Interviewer: The target is D-alanyl-D-alanine carboxypeptidase from Enterobacteriaceae: MKPKVKKLLTWGFRFFETVNPLKVGKEFASEPVWFGDSDRASLGVDKDVYLTIPRGRMKDLKASYVLNSSELHAPLQKNQVVGTINFQLDGKTIEQRPLVVLQEIPEGNFFGKIIDYIKLMFHHWFG

The starting nanobody, numbered sequentially, is: QVQLQESGGGLVQAGGSLRLSCTASGRPLSIYIMGWFRQAPGKDREFVAAISRSGSSTDNAGSVKGRFTISRDNAKNTVYLQMNSLKPEDTAVYYCAAIYLRGKNLGNLKVYWGQGTQVTVSS

Designer: All structures and effects on binding here are a model's predictions, not measurements.

Interviewer: The first mutant combines I51L, Y100G and R102K. In the binder, Ile51 grazes target Phe111, Tyr100 hydrogen-bonds to target Trp34, Glu71 and His73, and Arg102 rests on target Pro32 and Trp34. Harmful or helpful?

Designer: Very helpful, by prediction, so this becomes the reference. Leu51 and Lys102 keep the old contacts, while Gly100 loses the hydrogen bonds. Binder Arg27 and Ile31 gain hydrogen bonds to target Ser70 and His73. Removing the tyrosine may let the CDR1 loop settle closer, though no substitution is isolated.

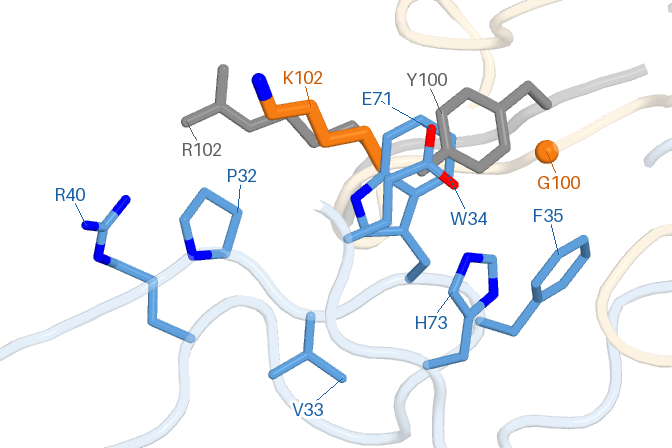
Y100G and R102K near target Pro32, Trp34, Glu71 and His73, with old side chains gray, new ones orange and target residues blue. These views use one predicted model apiece and draw its polar contacts as dashes; the discussion ignores those that don't recur across predictions.

Interviewer: Rate R53Y with S57H, both in CDR2. Arg53 contacts target Phe35, the Ala74 backbone and, through a salt bridge, Glu107. Ser57 lies against target Phe111.

Designer: Most likely strongly negative for predicted affinity. No reliable pose emerges. Tyrosine cannot replace the salt bridge, but histidine may contribute too.

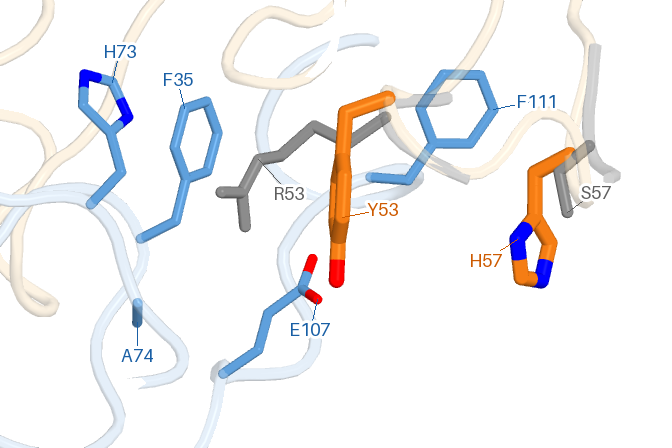
R53Y and S57H overlaid on the reference pose, near target Phe35, Glu107 and Phe111.

Interviewer: Can Y32W, I33Y and S57H be regarded as beneficial? Besides Ser57's contact, our Tyr32 hydrogen-bonds to target Glu71 and touches His73, and our Ile33 meets target Phe35, Phe111 and Ile114.

Designer: No, they are predicted to be highly detrimental. Tyr33 and His57 keep the same partners, but Trp32 only brushes target Phe35 and Glu71. Binder Arg27, Ile31 and Tyr112 also lose contacts around target Glu71 and His73, suggesting that bulkier rings unsettle this polar patch.

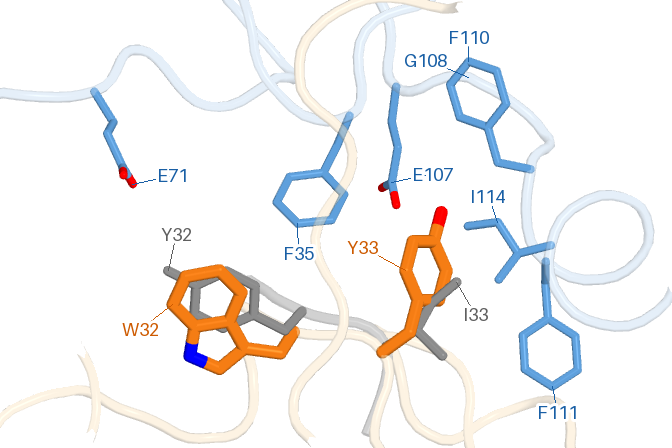
I33Y and Y32W near target Phe35, Glu71, Phe111 and Ile114.

Interviewer: Verdict on I33L with G103A? Ile33 has those same hydrophobic contacts, and Gly103, in CDR3, pairs backbones with target Val33.

Designer: Beneficial in the prediction, and this is the new reference. Leu33 trades target Phe35 for Ile115, and Ala103 keeps the backbone bond while adding contact with target Asp39. Leucine may fit the helix better, or alanine may steady the loop.

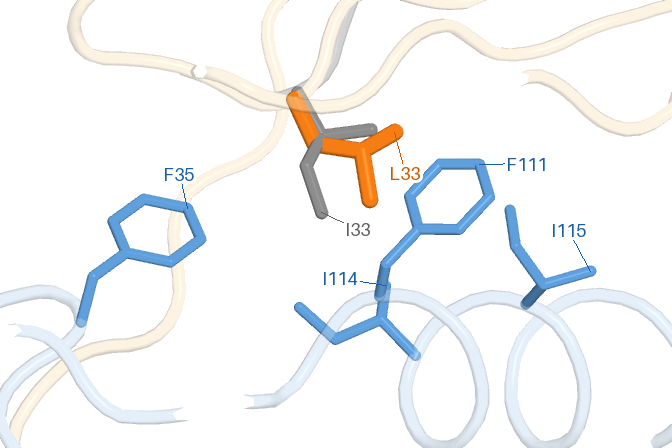
I33L among target Phe35, Phe111, Ile114 and Ile115.

Interviewer: Ser57 sits on target Phe111, and our Lys110 on target Trp34. Does a mutant with S57R and K110R outperform the reference?

Designer: No, it is predicted to underperform badly. Both arginines keep those partners, yet CDR1 loses contacts with target Glu71 and His73. The local contacts don't explain why.

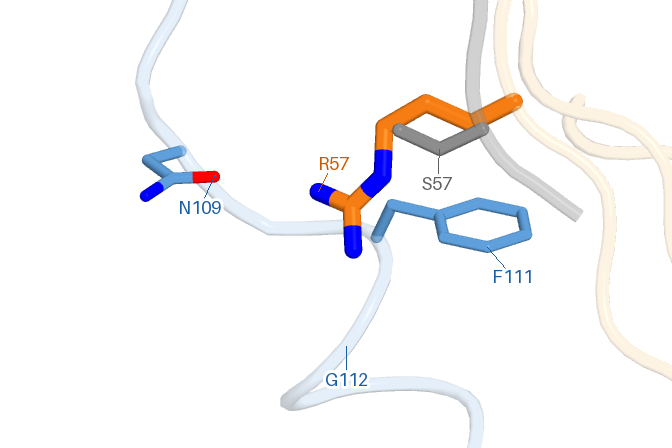
S57R beside target Asn109, Phe111 and Gly112.

Interviewer: Imagine R27K, S52Y and G100M together. Arg27 bonds to target Ser70 and forms a salt bridge with Glu71, Ser52 touches target Phe111, and Gly100 skims target Trp34 and Phe35. How would affinity compare?

Designer: Expected affinity is much lower, with no dependable pose. Lysine keeps the charge but has fewer hydrogen-bond donors, and the other two add bulk where room may be scarce.

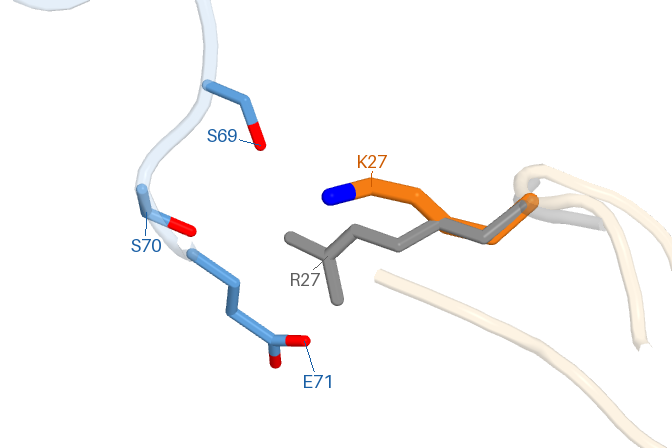
R27K overlaid on the reference pose, near target Ser69, Ser70 and Glu71.

Interviewer: Are L33V, K102F and L109F harmful or helpful? Leu33 contacts target Phe111, Ile114 and Ile115; Lys102, target Pro32 and Trp34; and Leu109, target Ile114, Tyr117 and Ile118.

Designer: Very harmful, the model suggests, and the complex is unresolved. Valine may fall short of the helix, or the new rings may crowd the interface.

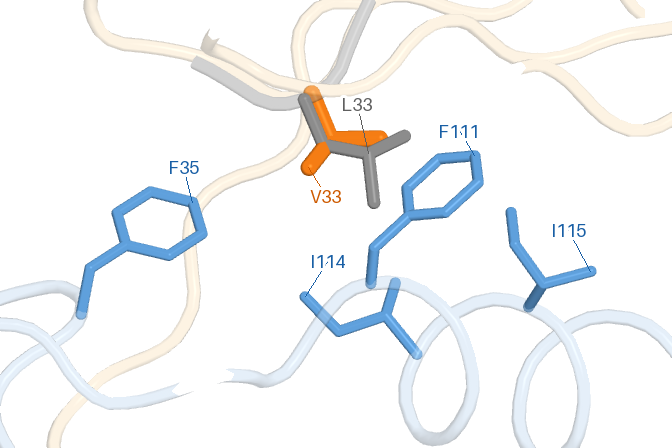
L33V near target Phe35, Phe111, Ile114 and Ile115.

Interviewer: Rate L33A with K104G. Leu33 lies on that helix, while Lys104 bonds to the target's Asp37 backbone and runs along Ser38, Asp39 and Phe110.

Designer: Most likely strongly negative, as computed. Ala33 only grazes target Phe35, Gly104 keeps faint contacts, and our Arg27 loses its salt bridge. Trimming both side chains probably sacrifices hydrophobic packing and a positive charge near an acidic loop.

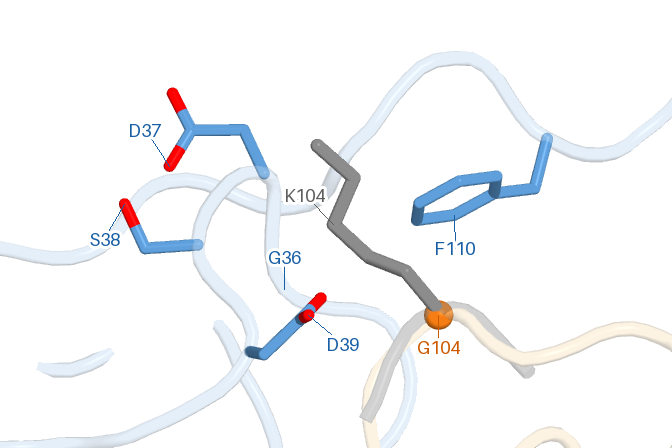
K104G beside target Asp37, Ser38, Asp39 and Phe110.

Interviewer: Can L33M, A50S and L101F be considered beneficial? Leu33 and Ala50 both touch target Phe111. Leu101 pairs backbones with target Phe35 and nestles against Phe110 and Ile114.

Designer: No, they are predicted to be very detrimental, leaving no trustworthy pose. This hydrophobic cluster may need particular shapes, and serine adds polarity to it.

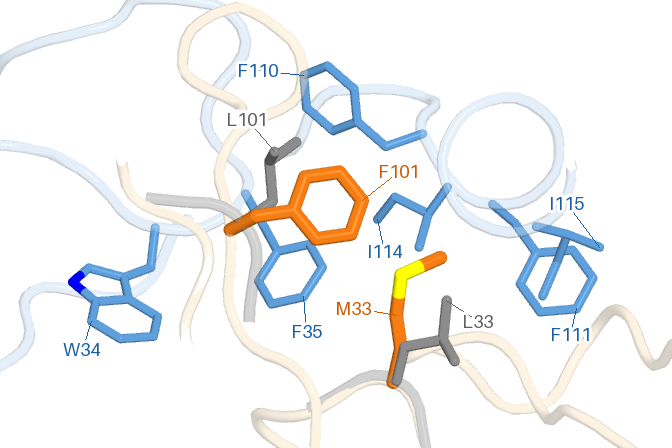
L101F and L33M overlaid on the reference pose, near target Phe35, Phe110, Phe111 and Ile114.

Interviewer: Verdict on I31P with L51T? Ile31 rests on target His73 and hydrogen-bonds to it through the backbone. Leu51 hardly reaches target Phe111.

Designer: Neutral by prediction, so the reference stays. Pro31 keeps the packing without the hydrogen bond, and Thr51 remains peripheral. That bond seems dispensable here.

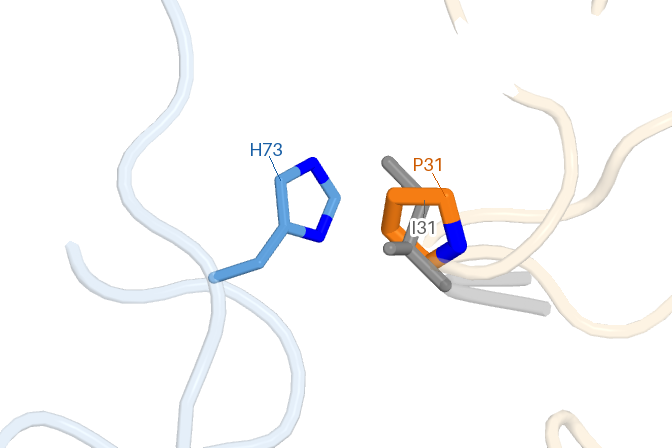
I31P beside target His73.

Interviewer: Does L51I with L101G outperform the reference? Leu51 is marginal, and Leu101 sits among target Phe35, Phe110 and Ile114.

Designer: No, it underperforms greatly in the model, with no credible pose. Isoleucine merely restores the starting residue, so I suspect Gly101, which would leave a hydrophobic gap and loosen the backbone.

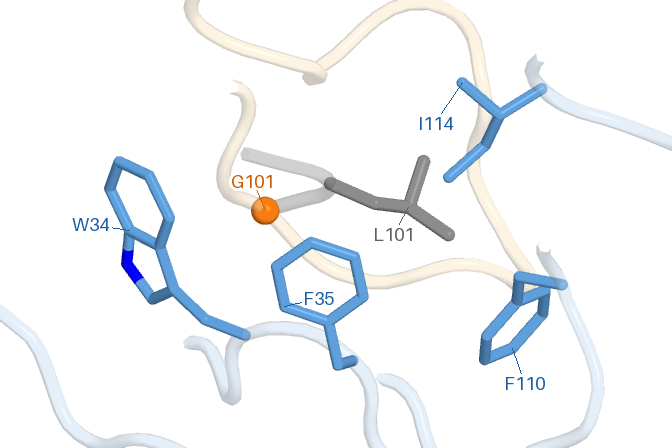
L101G overlaid on the reference pose, near target Trp34, Phe35, Phe110 and Ile114.

Interviewer: Suppose the only differences are L51V, S57H and K110M. Leu51 and Ser57 are next to target Phe111, and Lys110 is on target Trp34. How would affinity compare?

Designer: Predicted affinity is far lower. All three keep their partners, but CDR1 again loses contacts with target Glu71 and His73. The cause is unclear: every mutant enlarging Ser57 so far fares poorly, but always alongside other substitutions.

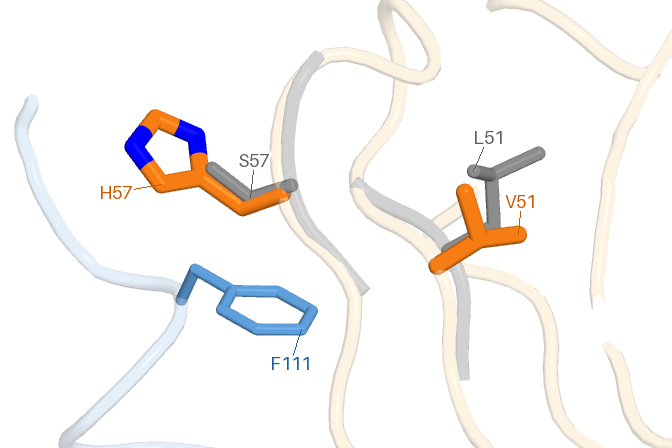
S57H and L51V near target Phe111.

Interviewer: Is G100L with A103G harmful or helpful? Gly100 lightly touches target Trp34 and Phe35, and Ala103 contacts target Val33 and Asp39.

Designer: Very harmful, as modelled. Leu100 packs against target Trp34, and Gly103 keeps its backbone bond but loses target Asp39. Our Arg27 and Ile31 lose the hydrogen bonds gained in the first mutant. Since an earlier reference accommodates Gly103, bulk at position 100 is the likelier problem.

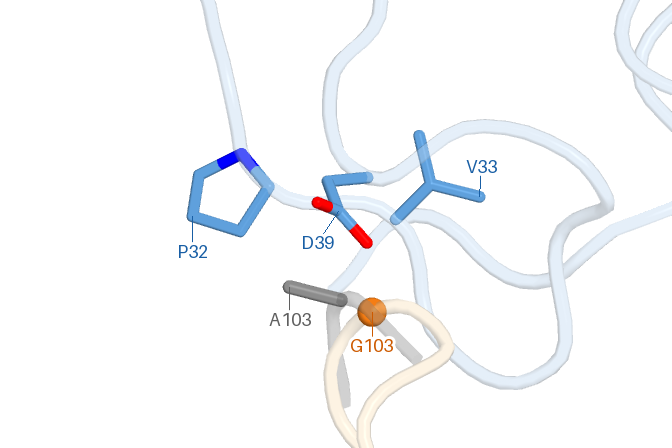
A103G near target Pro32, Val33 and Asp39.

Interviewer: Rate I31H with Y32T. Both original residues touch target His73, and Tyr32 hydrogen-bonds to target Glu71.

Designer: Most likely strongly negative for computed affinity, and the pose is uncertain. Threonine is probably too short to replace tyrosine's hydrogen bond, though His31 could share the blame.

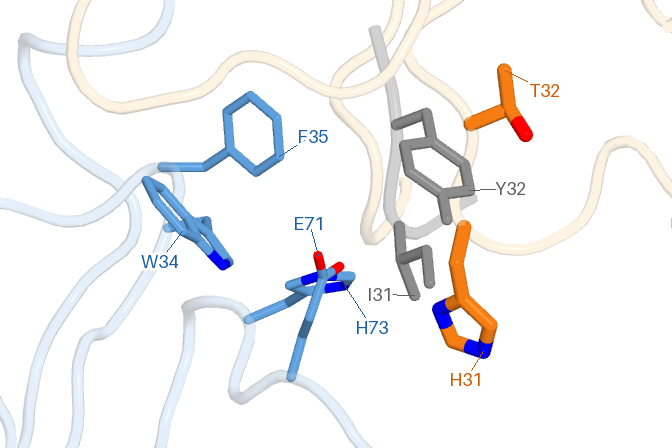
Y32T and I31H near target Trp34, Phe35, Glu71 and His73.

Interviewer: Can Y32N with A50F be regarded as beneficial? Tyr32 holds target Glu71 and His73, and Ala50 abuts target Phe111.

Designer: No, the pair is predicted to be severely detrimental, and no convincing complex forms. Asparagine lacks tyrosine's ring and reach, while phenylalanine may collide with the target helix.

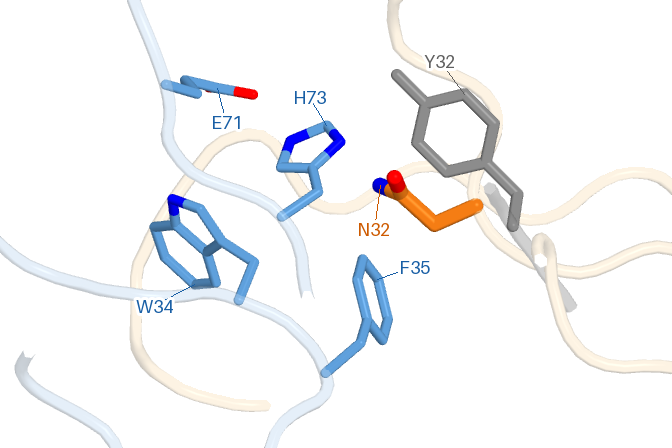
Y32N near target Trp34, Phe35, Glu71 and His73.

Interviewer: Which design is best overall?

Designer: The one carrying I33L, I51L, Y100G, R102K and G103A, predicted to bind far better than the start, with a confident interface: QVQLQESGGGLVQAGGSLRLSCTASGRPLSIYLMGWFRQAPGKDREFVAALSRSGSSTDNAGSVKGRFTISRDNAKNTVYLQMNSLKPEDTAVYYCAAIGLKAKNLGNLKVYWGQGTQVTVSS

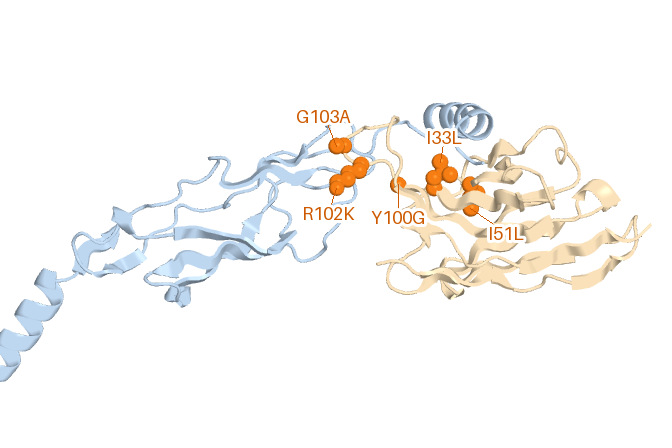
The final complex, with the target pale blue, the binder pale orange and side chains differing from the start as orange spheres.

Interviewer: What does this target want from a binder?

Designer: The predictions favor hydrophobic cover for the target's Phe111 to Phe122 helix, supplied by binder leucines at 33, 101, 106 and 109 and framework Phe37 and Phe47. Binder positions 101 and 103 pair backbones with target Phe35 and Val33. Around that core, they favor binder Arg27 and Tyr32 facing target Glu71, Arg53 facing target Glu107, and Lys104 along the target's acidic loop.

Binder positions 31 and 51 allow some variation. The predictions discourage bulk at 50, 52, 57 and 100, shrinking the core leucines or making them aromatic, and removing the polar anchors. Because substitutions always come in groups here, each single-position preference remains an inference.